# Substitutions in a minibinder against a Wzt C-terminal domain-containing protein

The starting design was an 89-residue helical minibinder, modelled with its second and third helices against the strands and loops of a Wzt C-terminal domain-containing protein from an unclassified Rathayibacter.

Starting design: MTKEEKEELIKRGKKTLKKFDNLMKEIKKAGIDIDDWSFLKYLVKYAEYFREILEEFEKTDDPEEYIEAYVDFIQLVSVGKKFVKELKQ

Target, possibly one domain of the full protein: MLGAPTLDAPPHLVLDGSAVRLAPARGSVAVITFWMQFHNSGTAALHDLALFCGSFTDGSGVELDYDEAPVTVVGRPERVAPGAGFVAVAHYTIAPLRAPRMLRHSIVLRGRTSDDRPFTDVAALEVHVDPRRTPEVRFRPPMAGSDTLRWR

Predicted complex (target, then binder):
């Protein structure tokens, strides 16, 4: 049995931390707000940045009904120097949650190095949502063999 | 697990593979070079891996490894669709 495939190179953008907030249901919907902090772990400046979020999927492979998943990159810089960071905020509208859920979520970051070479990075997250408690975010091991993402 | 549960899991995985195939057609039609993007290369490799996991699941009754791969594959295809849509613009 082959193991899961790995990426060819270490990531350029590292997800340092994330926070999730679940707003109280309002009629037939609830809102998940997803806050993500990244930094440039490489030696070259990065530019032309964009971030893409998949849907939320439970542990059985059922995708949540939603929505729009606009990702707003707060303070999105034109250029990120080595070691510098930025914060992205996304809002997801979902059906109201009635019980605790573990949801999987994947993020792709895209950009270019200072020599205009394109790159992508992938982050995988587990979001533990309980309508009665503060949600928690946990990093999953990378689906590729890139450097481990850390929650700190 | 029941035979019906296993058949449904396989059906869902094959449906996701069809979505992946459609995405690959869209990439080709758009003139996007997969080799320019490590994520697209990874997505293609993951699809190959998932096909093997699905074939193995058809022969066994252990759903755990299959479900893990399936959930991750859904996520990769989902974000891949958004990524490709952005590249076309």
């Amino acid at each position: 049995m082959l193991g899961a495939p790995t990426l060819d190179a270490p990531p350029h953008l590292v997800l340092d931390g994330s926070a999730v907030r679940l707003a109280p249901a309002r009629g037939s919907v609830a809102v998940i707000t997803f806050w993500m902090q990244f930094h440039n772990s490489g030696t070259a400046a990065l530019h032309d940045l964009a971030l893409f979020c998949g849907s939320f999927t439970d542990g059985s492979g059922v995708e949540l009904d939603y929505d729009e998943a606009p990702v707003t990159v707060v303070g999105r810089p034109e250029r990120v120097a080595p070691g510098a960071g930025f914060v992205a905020v996304a809002h997801y509208t979902i059906a109201p949650l009635r019980a605790p859920r573990m949801l999987r979520h994947s993020i792709v970051l895209r950009g270019r190095t200072s020599d205009d070479r394109p790159f992508t990075d992938v982050a995988a997250l587990e979001v533990h949502v309980d309508p009665r408690r503060t949600p928690e975010v946990r990093f999953r091991p990378p689906m590729a063999g890139s450097d481990t993402l850390r929650w700190r | 697990m029941t035979k019906e549960e296993k058949e449904e899991l396989i059906k869902r995985g094959k449906k996701t593979l069809k979505k992946f195939d459609n995405l690959m057609k869209e990439i080709k039609k758009a003139g996007i070079d997969i080799d320019d993007w490590s994520f697209l290369k990874y997505l293609v490799k993951y699809a190959e891996y998932f096909r093997e996991i699905l074939e193995e699941f058809e022969k066994t009754d252990d759903p755990e490894e299959y479900i893990e791969a399936y959930v991750d594959f859904i996520q990769l295809v989902s974000v891949g669709k958004k990524f490709v849509k952005e590249l076309k613009q």

Binder helix 2 laid Y42, Y46 and Y49 along the target's N-terminal loop around P5, while binder W37, S38 and F39 gathered around target T120. Helix 3 crossed the target segments F52 to E63 and R104 to R110, with its E68 and D72 paired to target R104 and R140.

All structures and binding changes described here were predicted by computation, not measured. Each step was compared with the incumbent, the best design up to that point.

## 1. D36K+F83G

Binder D36, in a loop, only grazed target P118, whereas F83 on helix 3 rested against target F52, V108, R110 and T120. The predicted verdict on D36K+F83G was a severely impaired binder. The variant could not be placed reliably on the target. Removing a large ring and putting flexible glycine into a helix may explain this, although D36K could have contributed.

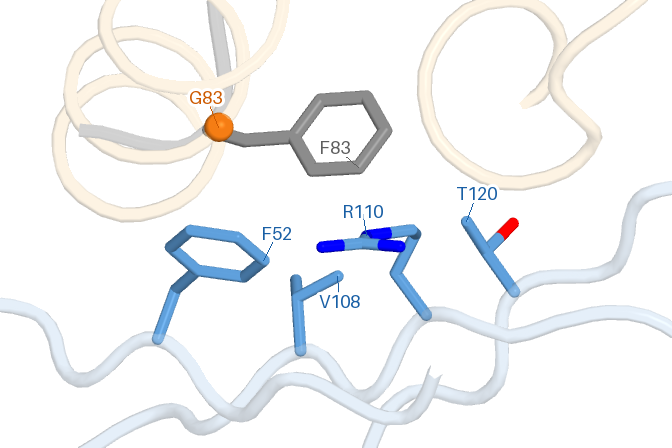
F83G laid onto the starting pose near target F52, V108, R110 and T120, with the old side chain gray, the new residue orange and target residues blue. These views use one predicted model apiece and draw its polar contacts as dashes; the text goes by what most predictions agree on, which may be fewer bonds.

## 2. E86K

Near the end of helix 3, binder E86 touched target F52 and formed a salt bridge with R110. With E86K applied, binding was predicted to fall sharply. No dependable pose emerged. Lysine would bring a positive charge close to target R110, so repulsion was a plausible cause.

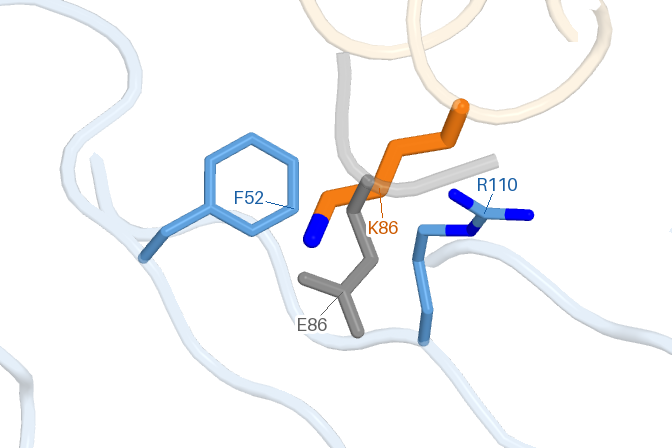
E86K beside target F52 and R110.

## 3. D36E+Y42K

Binder D36 lay at the fringe near target P118, and Y42 on helix 2 lay against target P5, T6, L7 and M143. Set against the incumbent, D36E+Y42K was computed to be a much weaker binder. Its position on the target was uncertain. D36E preserved the charge, so suspicion fell mainly on exchanging a broad ring for a charged chain on a largely nonpolar patch, though neither substitution was tested alone.

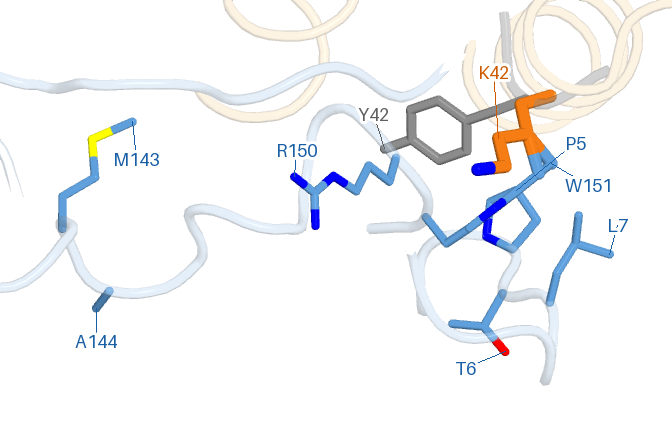
Y42K among target residues including P5, T6, L7 and M143.

## 4. I74Y+S78K

On binder helix 3, I74 contacted target G61 and E63, and S78 hydrogen-bonded to the backbone and side chain of target S55. In the prediction, I74Y+S78K was a large setback. The model gave no trustworthy complex. Both new side chains were bulkier and may have crowded the target loop, and lysine could hardly reproduce serine's short-range hydrogen bonds.

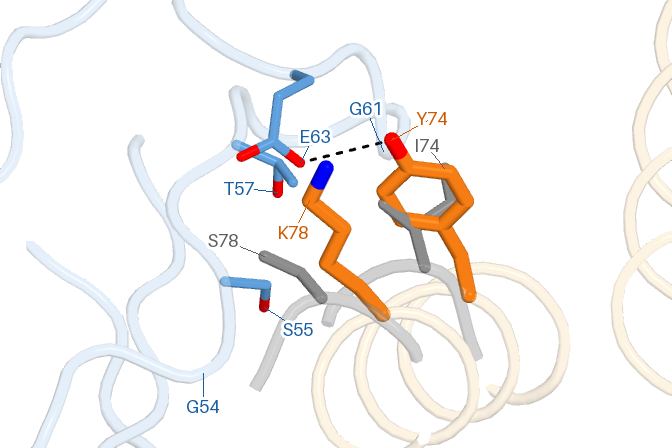
I74Y+S78K with target G54, S55, T57, G61 and E63.

## 5. Y42F+I74R

This step altered binder Y42, which covered target P5 to L7 and M143, and binder I74, beside target G61 and E63. Were Y42F+I74R made, binding would be expected to be badly compromised. No reliable arrangement was found. The missing tyrosine hydroxyl, the long charged arginine or both could have been responsible.

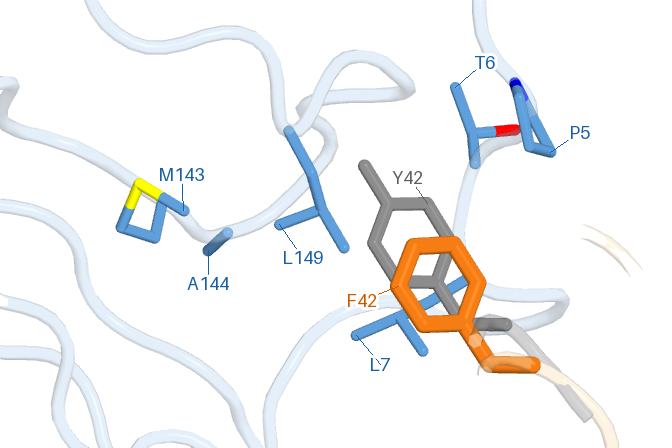
Y42F with nearby target residues including P5, T6, L7 and M143.

## 6. W37Y+I74V

Binder loop residue W37 leaned on target R110, P118 and T120, while I74 met target G61 and E63. In predicted binding, W37Y+I74V was essentially unchanged, and the starting design remained the incumbent.

Y37 made no lasting contact, V74 kept target E63, and binder S38 and F39 each lost a hydrogen bond to target T120. New packing by binder V71, Q75 and V79 may have offset these losses.

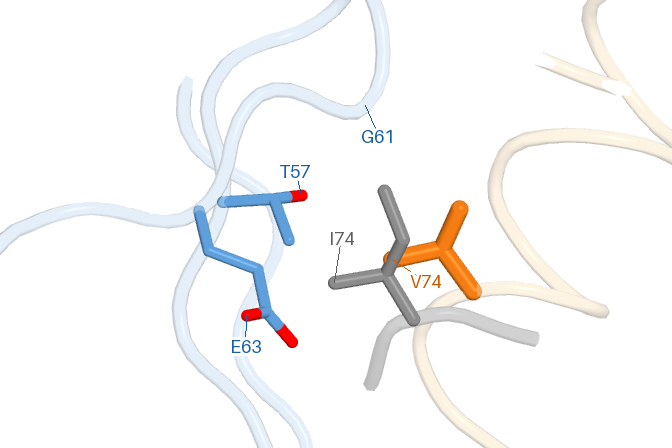
I74V beside target T57, G61 and E63.

## 7. I67K+Y70L

Early in binder helix 3, I67 brushed target G59 and Y70 rested on target G61. The computed verdict on I67K+Y70L was an improved binder, and it became the incumbent.

K67 and L70 touched the G59 to G61 loop only lightly, but binder R12 gained a hydrogen bond to the backbone of target S60, and binder V71 reached target G59. The pair may have let this loop settle differently against the binder.

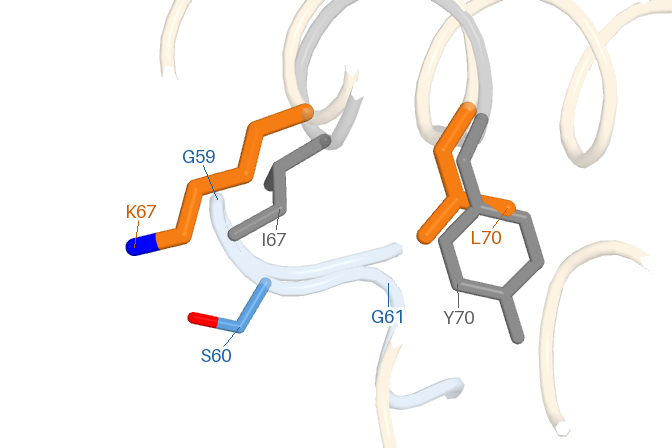
I67K+Y70L along target G59, S60 and G61.

## 8. F83M

In the incumbent, binder F83 sat against target F52, R110 and T120. Applying F83M lowered predicted binding. M83 held no persistent contact, and binder W37 lost its packing against target P118 and T120. A rigid aromatic ring probably filled this site, and supported the neighbouring contacts, better than a flexible chain.

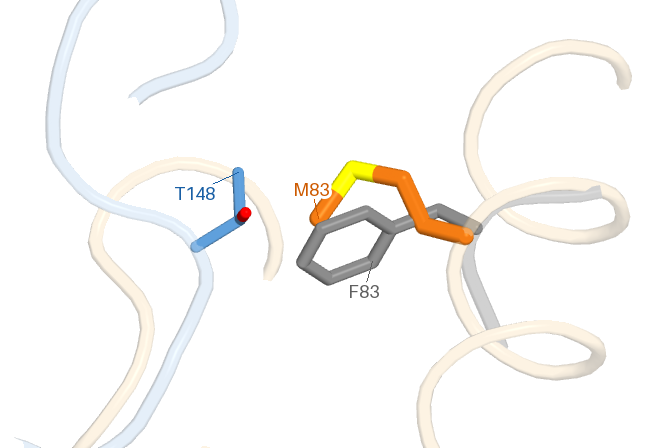
F83M, with the previous binder laid onto the new pose and target T148 drawn.

## 9. K67A

Binder K67 made only glancing contact with target G59 and S60. Compared with the incumbent, K67A was modelled as a weaker binder. A67 still skimmed G59, and binder Q75 regained packing on target R104, so the contacts explained little. Lysine's charge may have mattered, since this target loop carried the acidic D58 and E63.

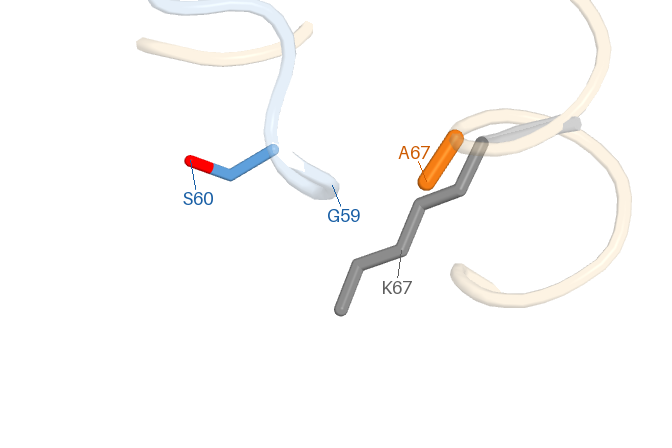
K67A next to target G59 and S60.

## 10. E7K+I53K

Binder E7 on helix 1 had no regular contact with the target, and I53 on helix 2 touched target M1. E7K+I53K was predicted to be an improvement, and both substitutions were carried forward.

Neither lysine engaged the target steadily, although binder Q75 picked up packing on target R104, and binder F83 on target V108. A more positive binder may have suited the target's acidic residues, but direct contacts offered no clear explanation.

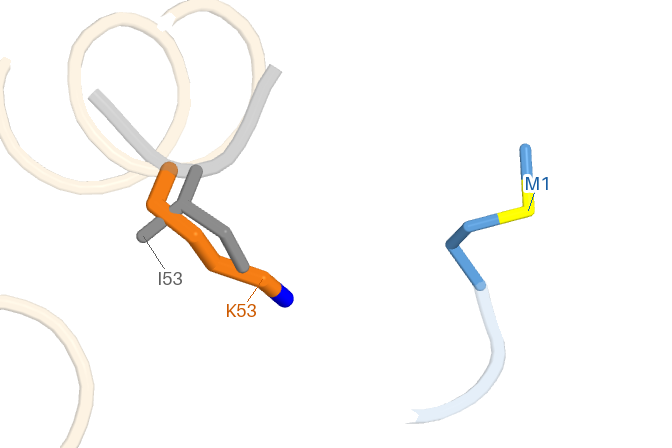
I53K near target M1.

## 11. Y42V+Y49S

Binder Y42 hydrogen-bonded to the backbone of target P5 and covered P5, T6, L7 and M143, while Y49 lay over target G3, A4 and P5. If Y42V+Y49S were made, the model indicated, binding would be compromised.

V42 retained only P5, S49 just reached target L2, and binder W37 and S38 lost contacts with target T120. The short side chains probably offered too little surface for the extended N-terminal loop.

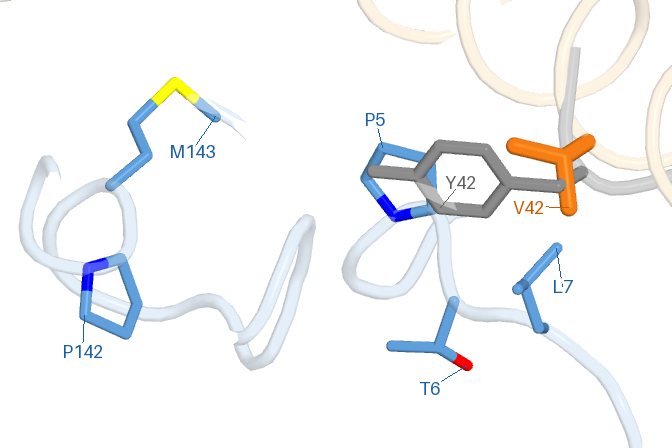
Y42V with target P5, T6, L7, P142 and M143.

## 12. E86G

By this stage binder E86 touched target F52 but no longer formed its salt bridge with R110. In terms of computed binding, E86G was improved, and it became the incumbent.

G86 scarcely met either residue, but binder L87 now packed against target R110. Binder V79 reached target I107, and binder Q75 gained a hydrogen bond to the backbone of target H105. Removing the side chain may have let helix 3 seat more closely. The acid was evidently dispensable here, suggesting that E86K had suffered from the charge or length of lysine.

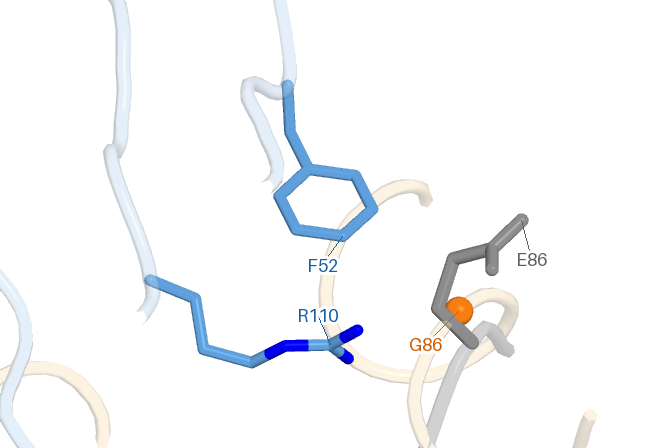
E86G beside target F52 and R110.

## 13. E68P

Binder E68 on helix 3 formed salt bridges with target R104 and R140. The predicted verdict on E68P was an equivalent binder, and the incumbent was kept. P68 had no stable target contact, and binder Q75 lost its bond to the backbone of target H105. Binder D72, which paired with the same arginines, may have sufficed, and proline is often tolerated near the start of a helix.

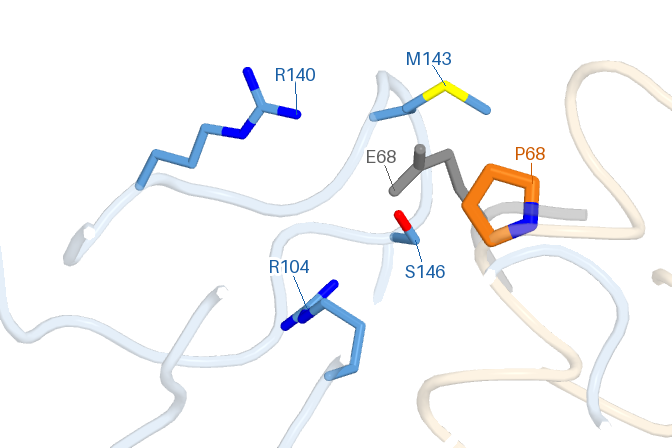
E68P with target R104, R140, M143 and S146.

## 14. F39M

Binder F39 on helix 2 nestled against target V108, T120 and V122, and its backbone hydrogen-bonded to T120. With F39M in place, modelled binding went down. M39 kept all the same contacts, so these did not account for the decline. A flat, rigid ring may simply have fitted the strand surface more snugly.

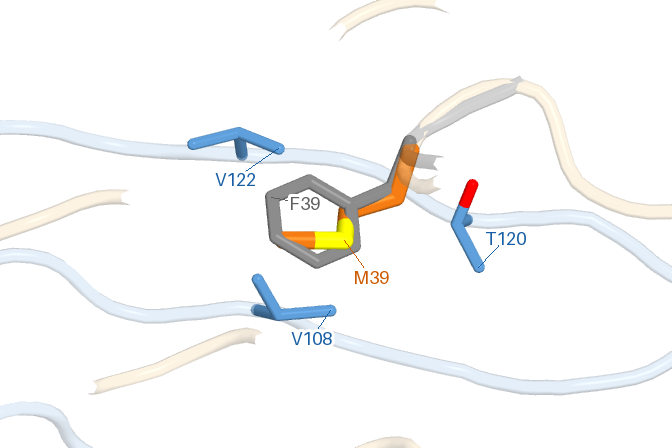
F39M against target V108, T120 and V122.

## 15. R12Y+Q75L

Binder R12 on helix 1 bonded to the backbone of target S60 and touched G61. Binder Q75 hydrogen-bonded to the target backbone at S55, R104, H105 and S106, and to the side chains of S55 and T57. Relative to the incumbent, R12Y+Q75L was a far weaker binder in the prediction.

No credible pose was obtained. Leucine's side chain cannot form hydrogen bonds, so losing the glutamine network was a likely cause, with R12Y possibly adding to it.

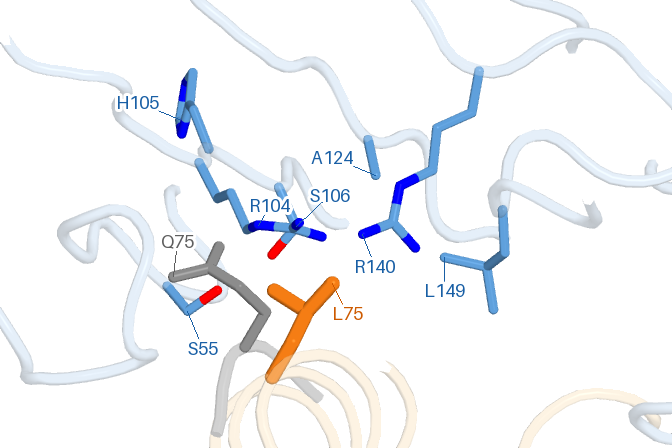
Q75L amid target residues including S55, R104, H105 and S106.

## 16. Q75L+L76K

Binder Q75 linked target S55 and T57 to the R104 to S106 strand, while its neighbour L76 had no consistent target contact. Q75L+L76K was computed to be a major setback.

L75 still packed against target T57, R104, H105 and S106, but without hydrogen bonds, and K76 only grazed target S146. Binder V71 and I74 both lost contact with target T57. Filling this polar site was apparently not enough, although a penalty from K76 could not be excluded.

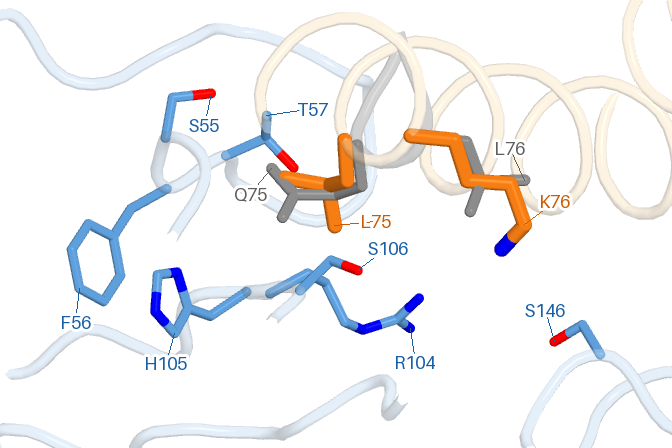
Q75L+L76K with target S55, F56, T57, R104, H105, S106 and S146.

## The final design and what the target favors

The best design was the incumbent from step 12, E7K+I53K+I67K+Y70L+E86G, which was predicted to bind far better than the starting design.

Final design: MTKEEKKELIKRGKKTLKKFDNLMKEIKKAGIDIDDWSFLKYLVKYAEYFREKLEEFEKTDDPEEYKEALVDFIQLVSVGKKFVKGLKQ

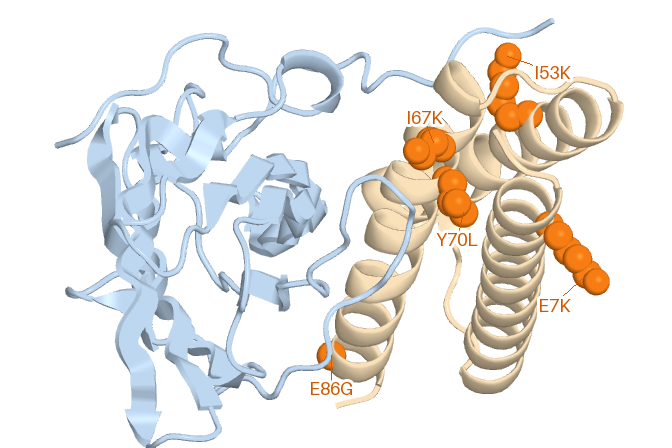
The final complex, with the target pale blue, the binder pale orange and side chains that differ from the start as orange spheres.

The predictions favored a polar centre on binder helix 3, with glutamine at 75 bonding to the target backbone and a small serine at 78 meeting target S55. Around it they favored aromatic rings: F39 and F83 on the strand surface near target V108 and T120, and Y42 and Y49 along the target's N-terminal loop. At the binder's margins, they preferred lysine to alanine at 67, alongside L70, as well as the lysine pair at 7 and 53 and glycine at 86. Binder D72 paired with target R104 and R140, and with it present the acid at 68 appeared optional.

The predictions argued against methionine at binder positions 39 or 83, and against lysine at 86, facing target R110. On the less direct evidence of paired substitutions, they also disfavored replacing the tyrosines at 42 and 49, enlarging positions 74 and 78, and putting a nonpolar side chain in place of Q75.